The starting design was an antibody Fv modelled against a PilZ domain-containing protein from Acidobacteriota, possibly just one domain of it.

Target: MTMQSPANTRRWPRYPVNLPVSILLCDGPKEKHVSGLGIEISEGGMSLYAGIPLQPGDLTEIEFSQPHHARITAVVRNRTGYWFGLEFISRLLS

Starting design: VH: QVQLVQSGAELKKPGSSVKVSCKASGYTFTDYSMNWVKQAPGQGLEWIGRIDPEDGDTHYNQDFKDKATLTVDKSTNTAYMELSSLRSEDTAVYYCARIQVGYLADWGQGTLVTVSS VL: DIQMTQSPSTLSASVGDRVTITCKASENVSYFLSWYQQKPGKAPKLLIYGAILLQTGVPSRFSGSGSGTDFTLTISSLQPDDFATYYCGQQYKAPFTFGQGTKVEVK

Structure prediction before any mutation:
Amino acid sequence: MTMQSPANTRRWPRYPVNLPVSILLCDGPKEKHVSGLGIEISEGGMSLYAGIPLQPGDLTEIEFSQPHHARITAVVRNRTGYWFGLEFISRLLS
Amino acid sequence: QVQLVQSGAELKKPGSSVKVSCKASGYTFTDYSMNWVKQAPGQGLEWIGRIDPEDGDTHYNQDFKDKATLTVDKSTNTAYMELSSLRSEDTAVYYCARIQVGYLADWGQGTLVTVSS
Amino acid sequence: DIQMTQSPSTLSASVGDRVTITCKASENVSYFLSWYQQKPGKAPKLLIYGAILLQTGVPSRFSGSGSGTDFTLTISSLQPDDFATYYCGQQYKAPFTFGQGTKVEVK
Repeated sequence: MTMQSPANTRRWPRYPVNLPVSILLCDGPKEKHVSGLGIEISEGGMSLYAGIPLQPGDLTEIEFSQPHHARITAVVRNRTGYWFGLEFISRLLS
Repeated sequence: QVQLVQSGAELKKPGSSVKVSCKASGYTFTDYSMNWVKQAPGQGLEWIGRIDPEDGDTHYNQDFKDKATLTVDKSTNTAYMELSSLRSEDTAVYYCARIQVGYLADWGQGTLVTVSS
Repeated sequence: DIQMTQSPSTLSASVGDRVTITCKASENVSYFLSWYQQKPGKAPKLLIYGAILLQTGVPSRFSGSGSGTDFTLTISSLQPDDFATYYCGQQYKAPFTFGQGTKVEVK
């Protein structure tokens, strides 16, 4: 298991999860939150299922409370239907 | 590869209207909202509003809701902005811009609208 | 509405200088802050998105930092092509708003 890679490699260890998440949509005068399910998480990213209208390149904010509360901003890197691969803008550290 | 090509400069009299076009290519037009931005001479940038090309849903800056009307033509991948009841303070360069959530990724070349009596 | 305030309004610099421009938001915008470069007669060009991410094709001498309300654009070694006006913008909460601009000009 690798926590931090050298400058020329960008992979972090990935852990399967079953993690309820709240996804912020910033597209209106009020914050709108949509529920999703995180299925894989690492220090640098997450994959999740959600019914959200995000596209690759979009920014979003993900909030979850397990194992501890976190709120983190991410960029959508991949999308297949309702599956999303996200890259965290800042690393998820405990 | 993304291109936003706007219509040419317009010289208008006060009280008239103008319709600026923005033709998009190089991406799936219905996947991204089109935004419009005003830049008066020598001034900064002011967001006018956006339109979702999929269903025509709009969101206007309150300052422009009685000035600008945004529409799209999905068959030609073209967004339009109409400015009504033109006044001298409407003289500006108007940009269309393709949004990614959180940033305006690609910009048209701008359309100068001049309102003069 | 979220007010964006840039400092300085004008900056005189020489080629090779380290240039720093700041942007303050009147309320939290998280990482939803972008930086744009504009030259006379041209459209704005995206440099930085997500406060810290470099847009494809933008030289690595440009960098962004900050989150929340305080943000910085840095040019590590100013080049002749970098004399321009720079804007920060927030696309977190409509109406989307921009700083008043910072003109970087020849000393």

Heavy and light chain residues carry the prefixes H: and L:, and unprefixed residues are the target's. Numbering is sequential along each chain rather than by an antibody scheme. All structures and binding changes here were predicted by computer, not measured.

CDR-H3 lay along the target strand at Gly57 to Leu59, with H:Val101 pairing backbone to backbone with Leu59. CDR-H1 touched Gln55, and CDR-H2 met the loop from Asp27 to Pro29, where H:Arg50 formed a salt bridge with Asp27. The light chain covered Cys26, Leu59 to Glu61, Thr73 and Ile89. Each candidate was made from, and compared with, the best design so far, called the incumbent.

## Candidate 1

The H:Y32E + L:F32L + L:I52V variant showed reduced predicted binding. In CDR-H1, H:Tyr32 had rested on Gln55, whereas glutamate put a negative charge near Asp58. The smaller light chain residues lost Thr60 (CDR-L1) and most of the contact with Ile89 (CDR-L2). Repulsion and thinner packing may both have contributed.

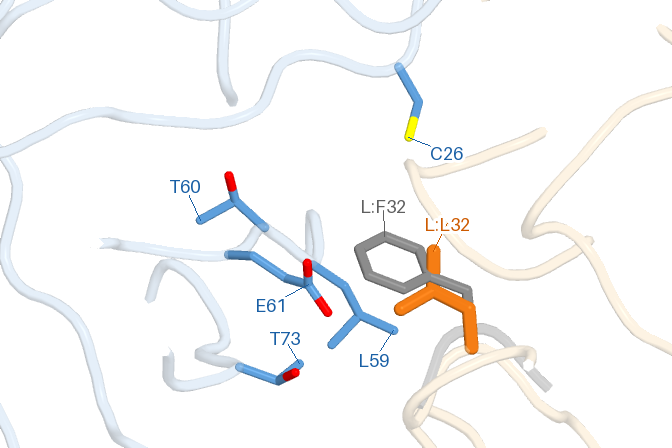
L:F32L near Leu59 and Thr60, with the old side chain gray, the new one orange and target residues blue. The close-ups each come from a single predicted structure, whose polar contacts are dashed; only those that persist from model to model count as bonds in the text.

## Candidate 2

H:D31W + H:Y103N + L:Y49W looked like a far worse binder in the model, which could not place it reliably. The replacements enlarged a CDR-H1 residue beside Gln55 and a framework residue near Leu59 and Arg77, and removed the CDR-H3 ring lying on Gly57 and Leu59. Their effects could not be separated.

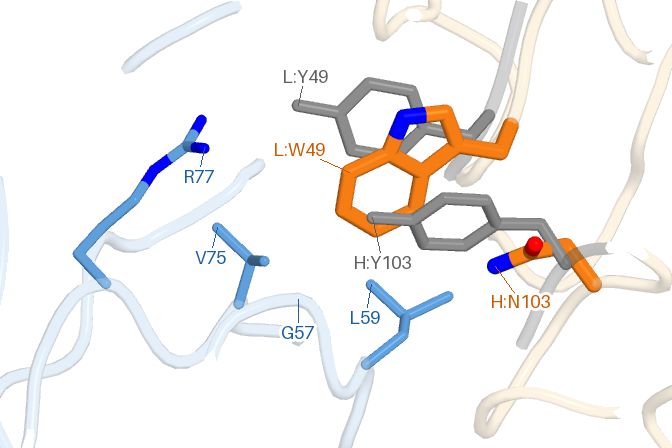
L:Y49W and H:Y103N with Gly57, Leu59, Val75 and Arg77.

## Candidate 3

Following H:Y103W, the complex showed impaired predicted binding. Like tyrosine, tryptophan hydrogen-bonded to the Gly57 backbone and lay against Gly57 and Leu59, so the contacts did not explain the decline.

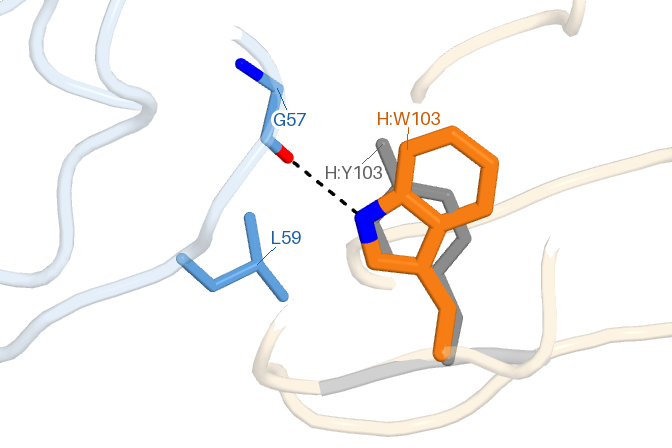
H:Y103W beside Gly57 and Leu59.

## Candidate 4

One would expect H:Q100G + H:V101I to bind more weakly than the incumbent. Within CDR-H3, isoleucine kept valine's contacts with Asp58 and Leu59. Glycine gave up glutamine's packing on Gly57 and its hydrogen bond to the Asp58 backbone, making it the likelier, though unproven, cause.

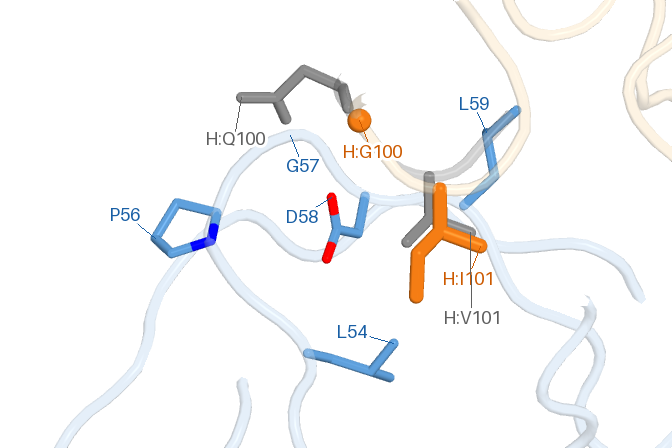
H:V101I and H:Q100G along Pro56 to Leu59.

## Candidate 5

The H:V101H variant was predicted to bind more tightly and became the incumbent. Histidine kept the backbone pairing with Leu59 and the packing on Asp58, while reaching Leu25 and Asp27 and hydrogen-bonding to the latter. H:Tyr32 also engaged Asp58, although backbone-mediated bonds from CDR-H3 to that residue lapsed. A longer, polar side chain apparently suited this acidic spot, bridging the strand and the neighbouring loop.

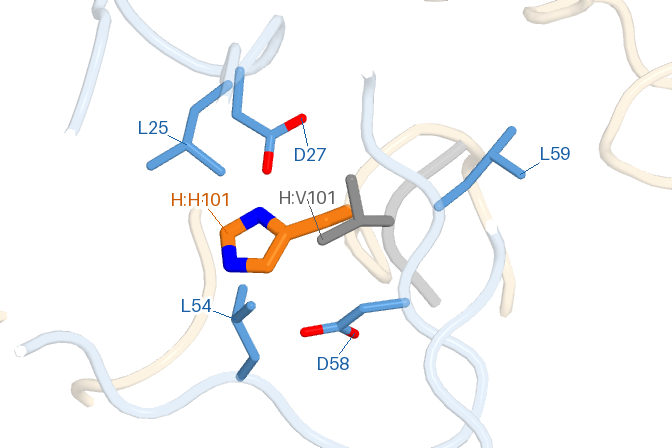
H:V101H among Leu25, Asp27, Asp58 and Leu59.

## Candidate 6

The L:Q91K variant showed sharply reduced predicted binding. In CDR-L3, glutamine had made no stable contact, and lysine formed a salt bridge with Asp27. However, H:Tyr32 lost Asp58 and H:Arg50 lost Pro29. In this setting, the new charge pair may have come at the expense of the heavy chain's fit.

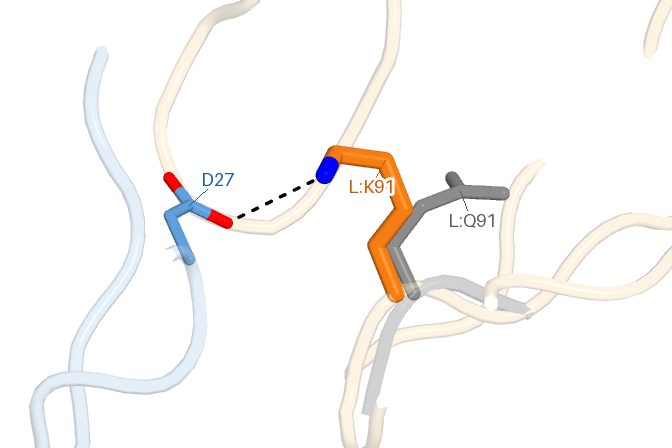
L:Q91K beside Asp27.

## Candidate 7

H:H59V looked like neither a better nor a worse binder in the model and was not kept. In CDR-H2, valine preserved histidine's packing on Pro29 but not its hydrogen bond to that residue's backbone, suggesting that the bond mattered little.

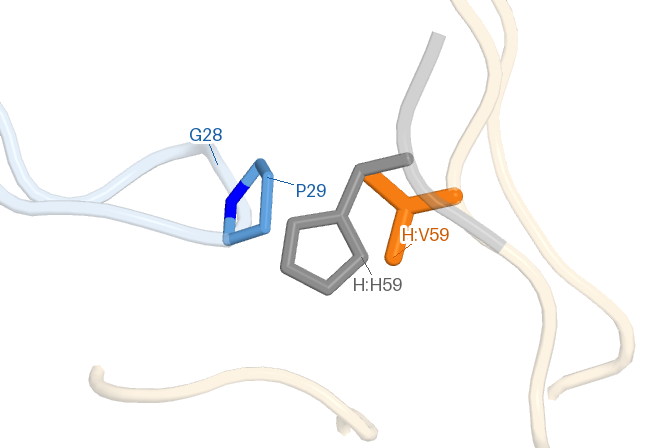
H:H59V next to Gly28 and Pro29.

## Candidate 8

Following H:H101I + L:Y49V + L:F96I, computed binding was impaired. Isoleucine at H:101 held the strand but lost Leu25 and Asp27. L:Val49 gained packing on Leu59, while L:Ile96 in CDR-L3 lost phenylalanine's faint contact with Cys26 and Asp27. The result fitted a preference for histidine at H:101 without isolating it.

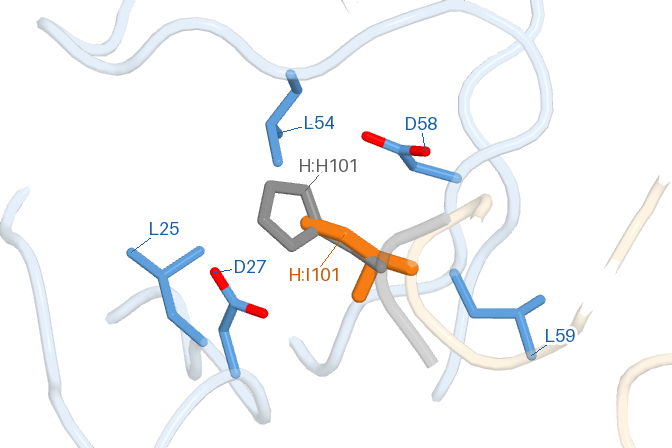
H:H101I with Leu25, Asp27, Asp58 and Leu59.

## Candidate 9

One would expect L:L53R + L:Q91K + L:A94G to bind more tightly, and all three replacements were carried forward. In CDR-L2, leucine had packed against Val75 and Ile89. Arginine kept Ile89 and added a salt bridge with Glu87 and hydrogen bonds to the Phe88 and Ile89 backbone, despite the like charge of nearby Arg77. In CDR-L3, L:Gly94 grazed Pro29, and L:Lys91 now bonded to the backbone of Cys26 and Gly28 instead of pairing with Asp27. Since that lysine had fared badly alone, its effect evidently depended on its companions.

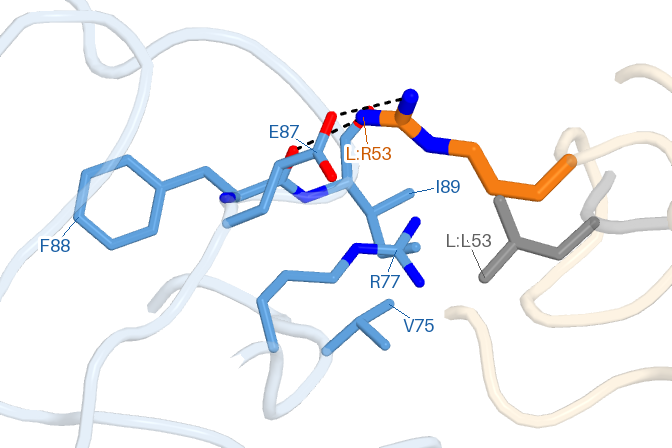
L:L53R among Arg77, Glu87, Phe88 and Ile89.

## Candidate 10

H:Y32I + L:Y49F was predicted to bind about as tightly as the incumbent, which stayed. Isoleucine lost tyrosine's contacts with Gln55 and Pro56, and phenylalanine kept Val75 but lacked the hydroxyl that had bonded to Arg77. Either these contacts were dispensable or new ones from H:His101 to Leu25, Cys26 and Leu59 compensated.

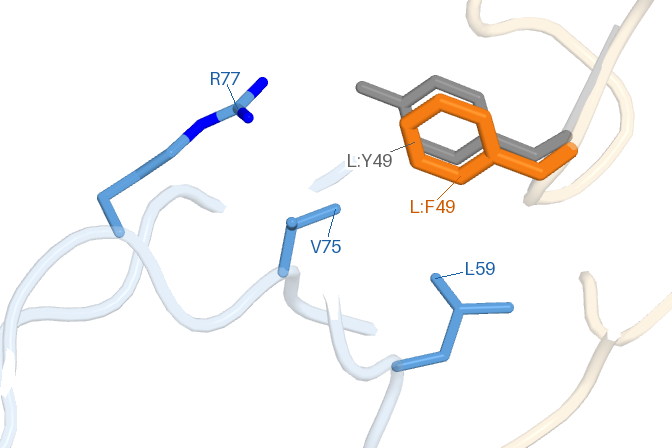
L:Y49F near Val75 and Arg77.

## Candidate 11

The H:Y103R + L:S30E + L:G50D variant showed greatly reduced predicted binding and had no dependable modelled position. It removed the ring on Leu59, placed glutamate where CDR-L1 serine had bonded to Glu61 and Thr73, and added an acid in CDR-L2 near Leu59 and Ile89. Repulsion from Glu61 and charge against hydrophobic surface were plausible causes.

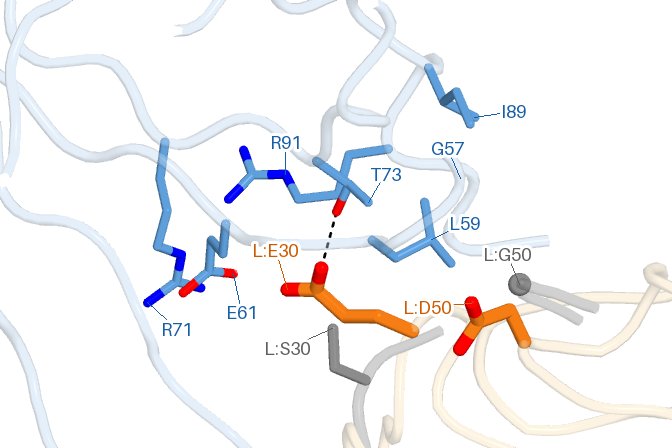
L:S30E and L:G50D with Leu59, Glu61, Thr73 and Ile89.

## Candidate 12

L:F32Y + L:K91H + L:Y92V looked like a far worse binder in the model. L:Tyr32 gained a bond to the Glu61 backbone but lost Leu24, Cys26 and Thr73. L:His91 dropped lysine's backbone bonds, and L:Val92 in CDR-L3 gave up tyrosine's hold on Leu24 and Glu61. One new hydrogen bond apparently could not offset such widespread losses.

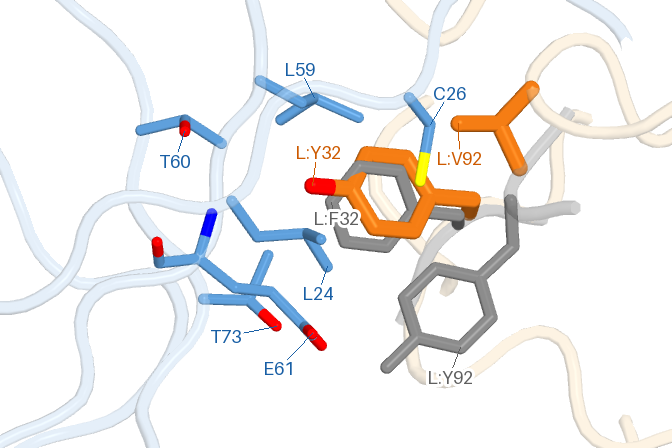
L:F32Y and L:Y92V with Leu24, Cys26, Glu61 and Thr73.

## Candidate 13

Following H:Y32Q + H:I99G, the complex showed improved predicted binding, and this became the incumbent. Glutamine only brushed Gln55 and Pro56, which tyrosine had engaged, and H:99 in CDR-H3 made no lasting contact before or after. H:Gln100 gained a hydrogen bond to Asp58. Smaller neighbours may have let the loop settle, but the contacts explained little.

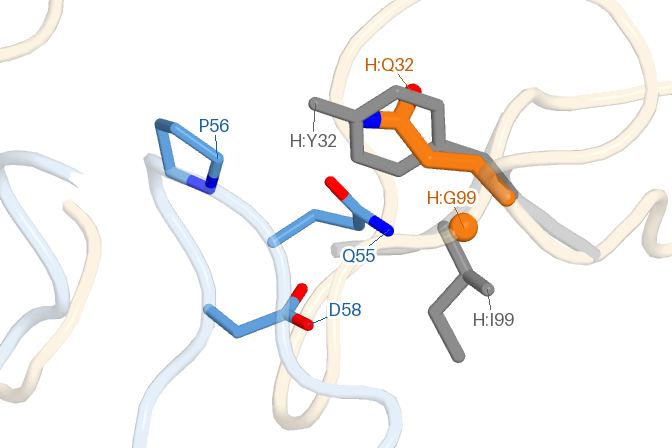
H:Y32Q and H:I99G near Gln55, Pro56 and Asp58.

## Candidate 14

One would expect H:H101V + L:R53L + L:K91A to bind more weakly than the incumbent. Valine lost Asp27 and Leu54, leucine retained only the packing on Ile89, and alanine could not bond to Cys26 or Gly28. CDR-H2 also loosened on the Asp27 loop. This suggested that the three polar side chains helped as a group.

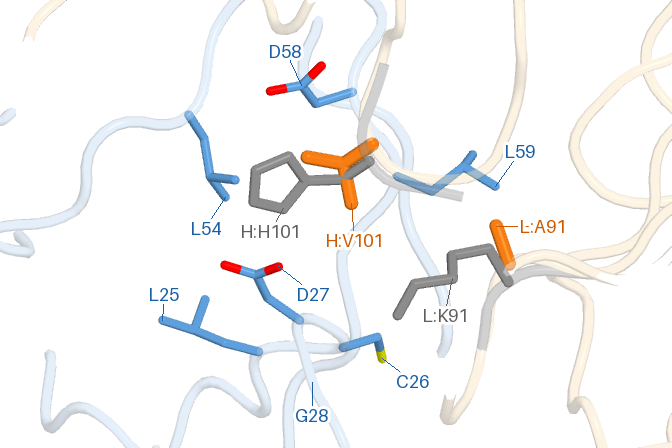
H:H101V and L:K91A with Cys26, Asp27, Gly28 and Leu54.

## Candidate 15

L:S30N + L:F32D + L:Y49F was predicted to bind far less tightly, and its placement was uncertain. It altered the residues bonding to Glu61, Thr73 and Arg77, and put a charge where L:Phe32 had covered Leu24, Cys26 and Leu59. Since L:Y49F had been tolerated in candidate 10, suspicion fell on CDR-L1, especially the aspartate.

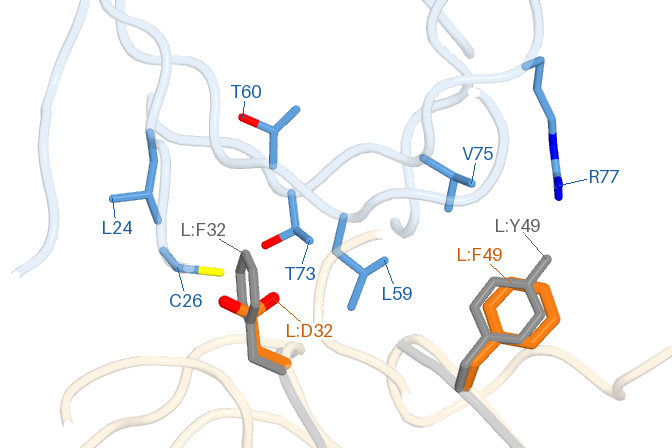
L:F32D and L:Y49F laid onto the earlier design's pose, with Leu24, Leu59, Val75 and Arg77.

## Candidate 16

The H:R50I + L:Y31A + L:Y49L variant showed reduced predicted binding. Isoleucine forfeited the salt bridge and backbone bond to Asp27. In CDR-L1, alanine kept Thr73 but no longer reached Ile89, and L:Leu49 traded Val75 and Arg77 for Leu59. Any of these losses could have contributed.

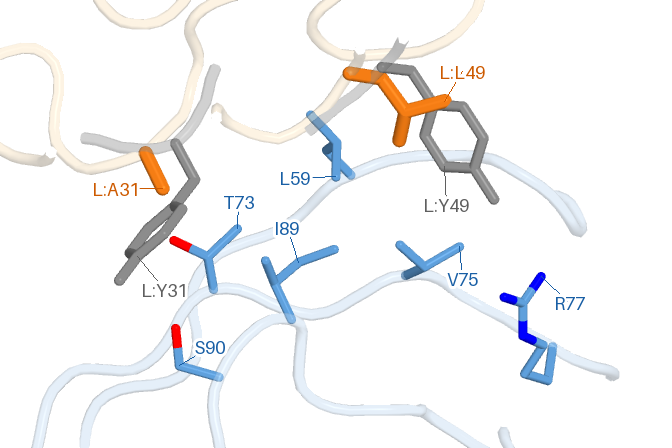
L:Y31A and L:Y49L with Leu59, Thr73, Val75, Arg77 and Ile89.

## Candidate 17

H:D31N + H:G102N + L:F32M looked like a far worse binder in the model. H:Asn31 barely met Gln55, and methionine kept only Leu59 and Thr60 from phenylalanine's broad footprint. In CDR-H3, H:Asn102 added packing and a backbone bond at Leu59, which glycine had only grazed, yet H:His59 left Gly28 and Pro29. Crowding at Leu59, loss of the ring, or both may have been responsible.

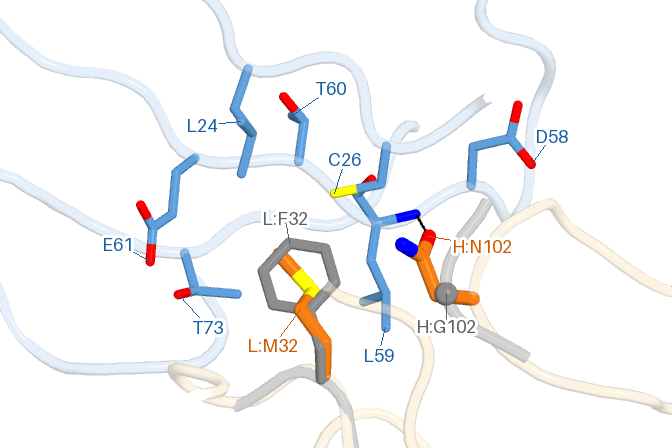
L:F32M and H:G102N with Leu24, Cys26, Leu59 and Thr60.

## The resulting design

Candidate 13 was the best overall, carrying H:Y32Q + H:I99G + H:V101H + L:L53R + L:Q91K + L:A94G. Its predicted binding was far better than the starting design's, and its interface was modelled with confidence.

Final design: VH: QVQLVQSGAELKKPGSSVKVSCKASGYTFTDQSMNWVKQAPGQGLEWIGRIDPEDGDTHYNQDFKDKATLTVDKSTNTAYMELSSLRSEDTAVYYCARGQHGYLADWGQGTLVTVSS VL: DIQMTQSPSTLSASVGDRVTITCKASENVSYFLSWYQQKPGKAPKLLIYGAIRLQTGVPSRFSGSGSGTDFTLTISSLQPDDFATYYCGQKYKGPFTFGQGTKVEVK

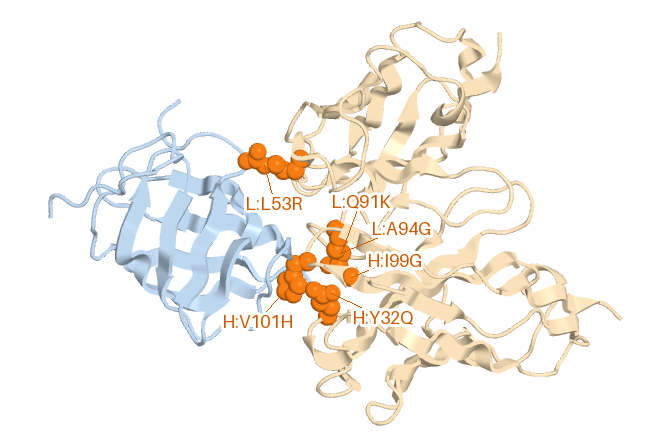
The whole final complex, with the target pale blue, the binder pale orange and side chains that differ from the start as orange spheres.

## What this target wanted

The predictions favored CDR-H3 paired with the Gly57 to Leu59 strand, using glutamine at H:100, histidine at H:101 to reach Asp27, and tyrosine rather than tryptophan at H:103. They favored hydrogen-bond donors around the Cys26 to Gly28 loop, namely H:Arg50 and L:Lys91, although the lysine appeared in an improved design only alongside L:Arg53 and L:Gly94. L:Arg53 supplied a positive partner for Glu87.

On the light chain, the favored designs kept phenylalanine at L:32 over Leu24, Cys26 and Leu59, tyrosines at L:31 and L:92, and a small polar serine at L:30 beside Glu61. These preferences came from combined replacements and were less certain. H:32, H:59 and the hydroxyl of L:Tyr49 were more forgiving.

The predictions argued against acids near Asp58, Glu61 or Leu59, against shrinking the central aromatics, and against accepting a new salt bridge or hydrogen bond without checking what the rest of the interface lost.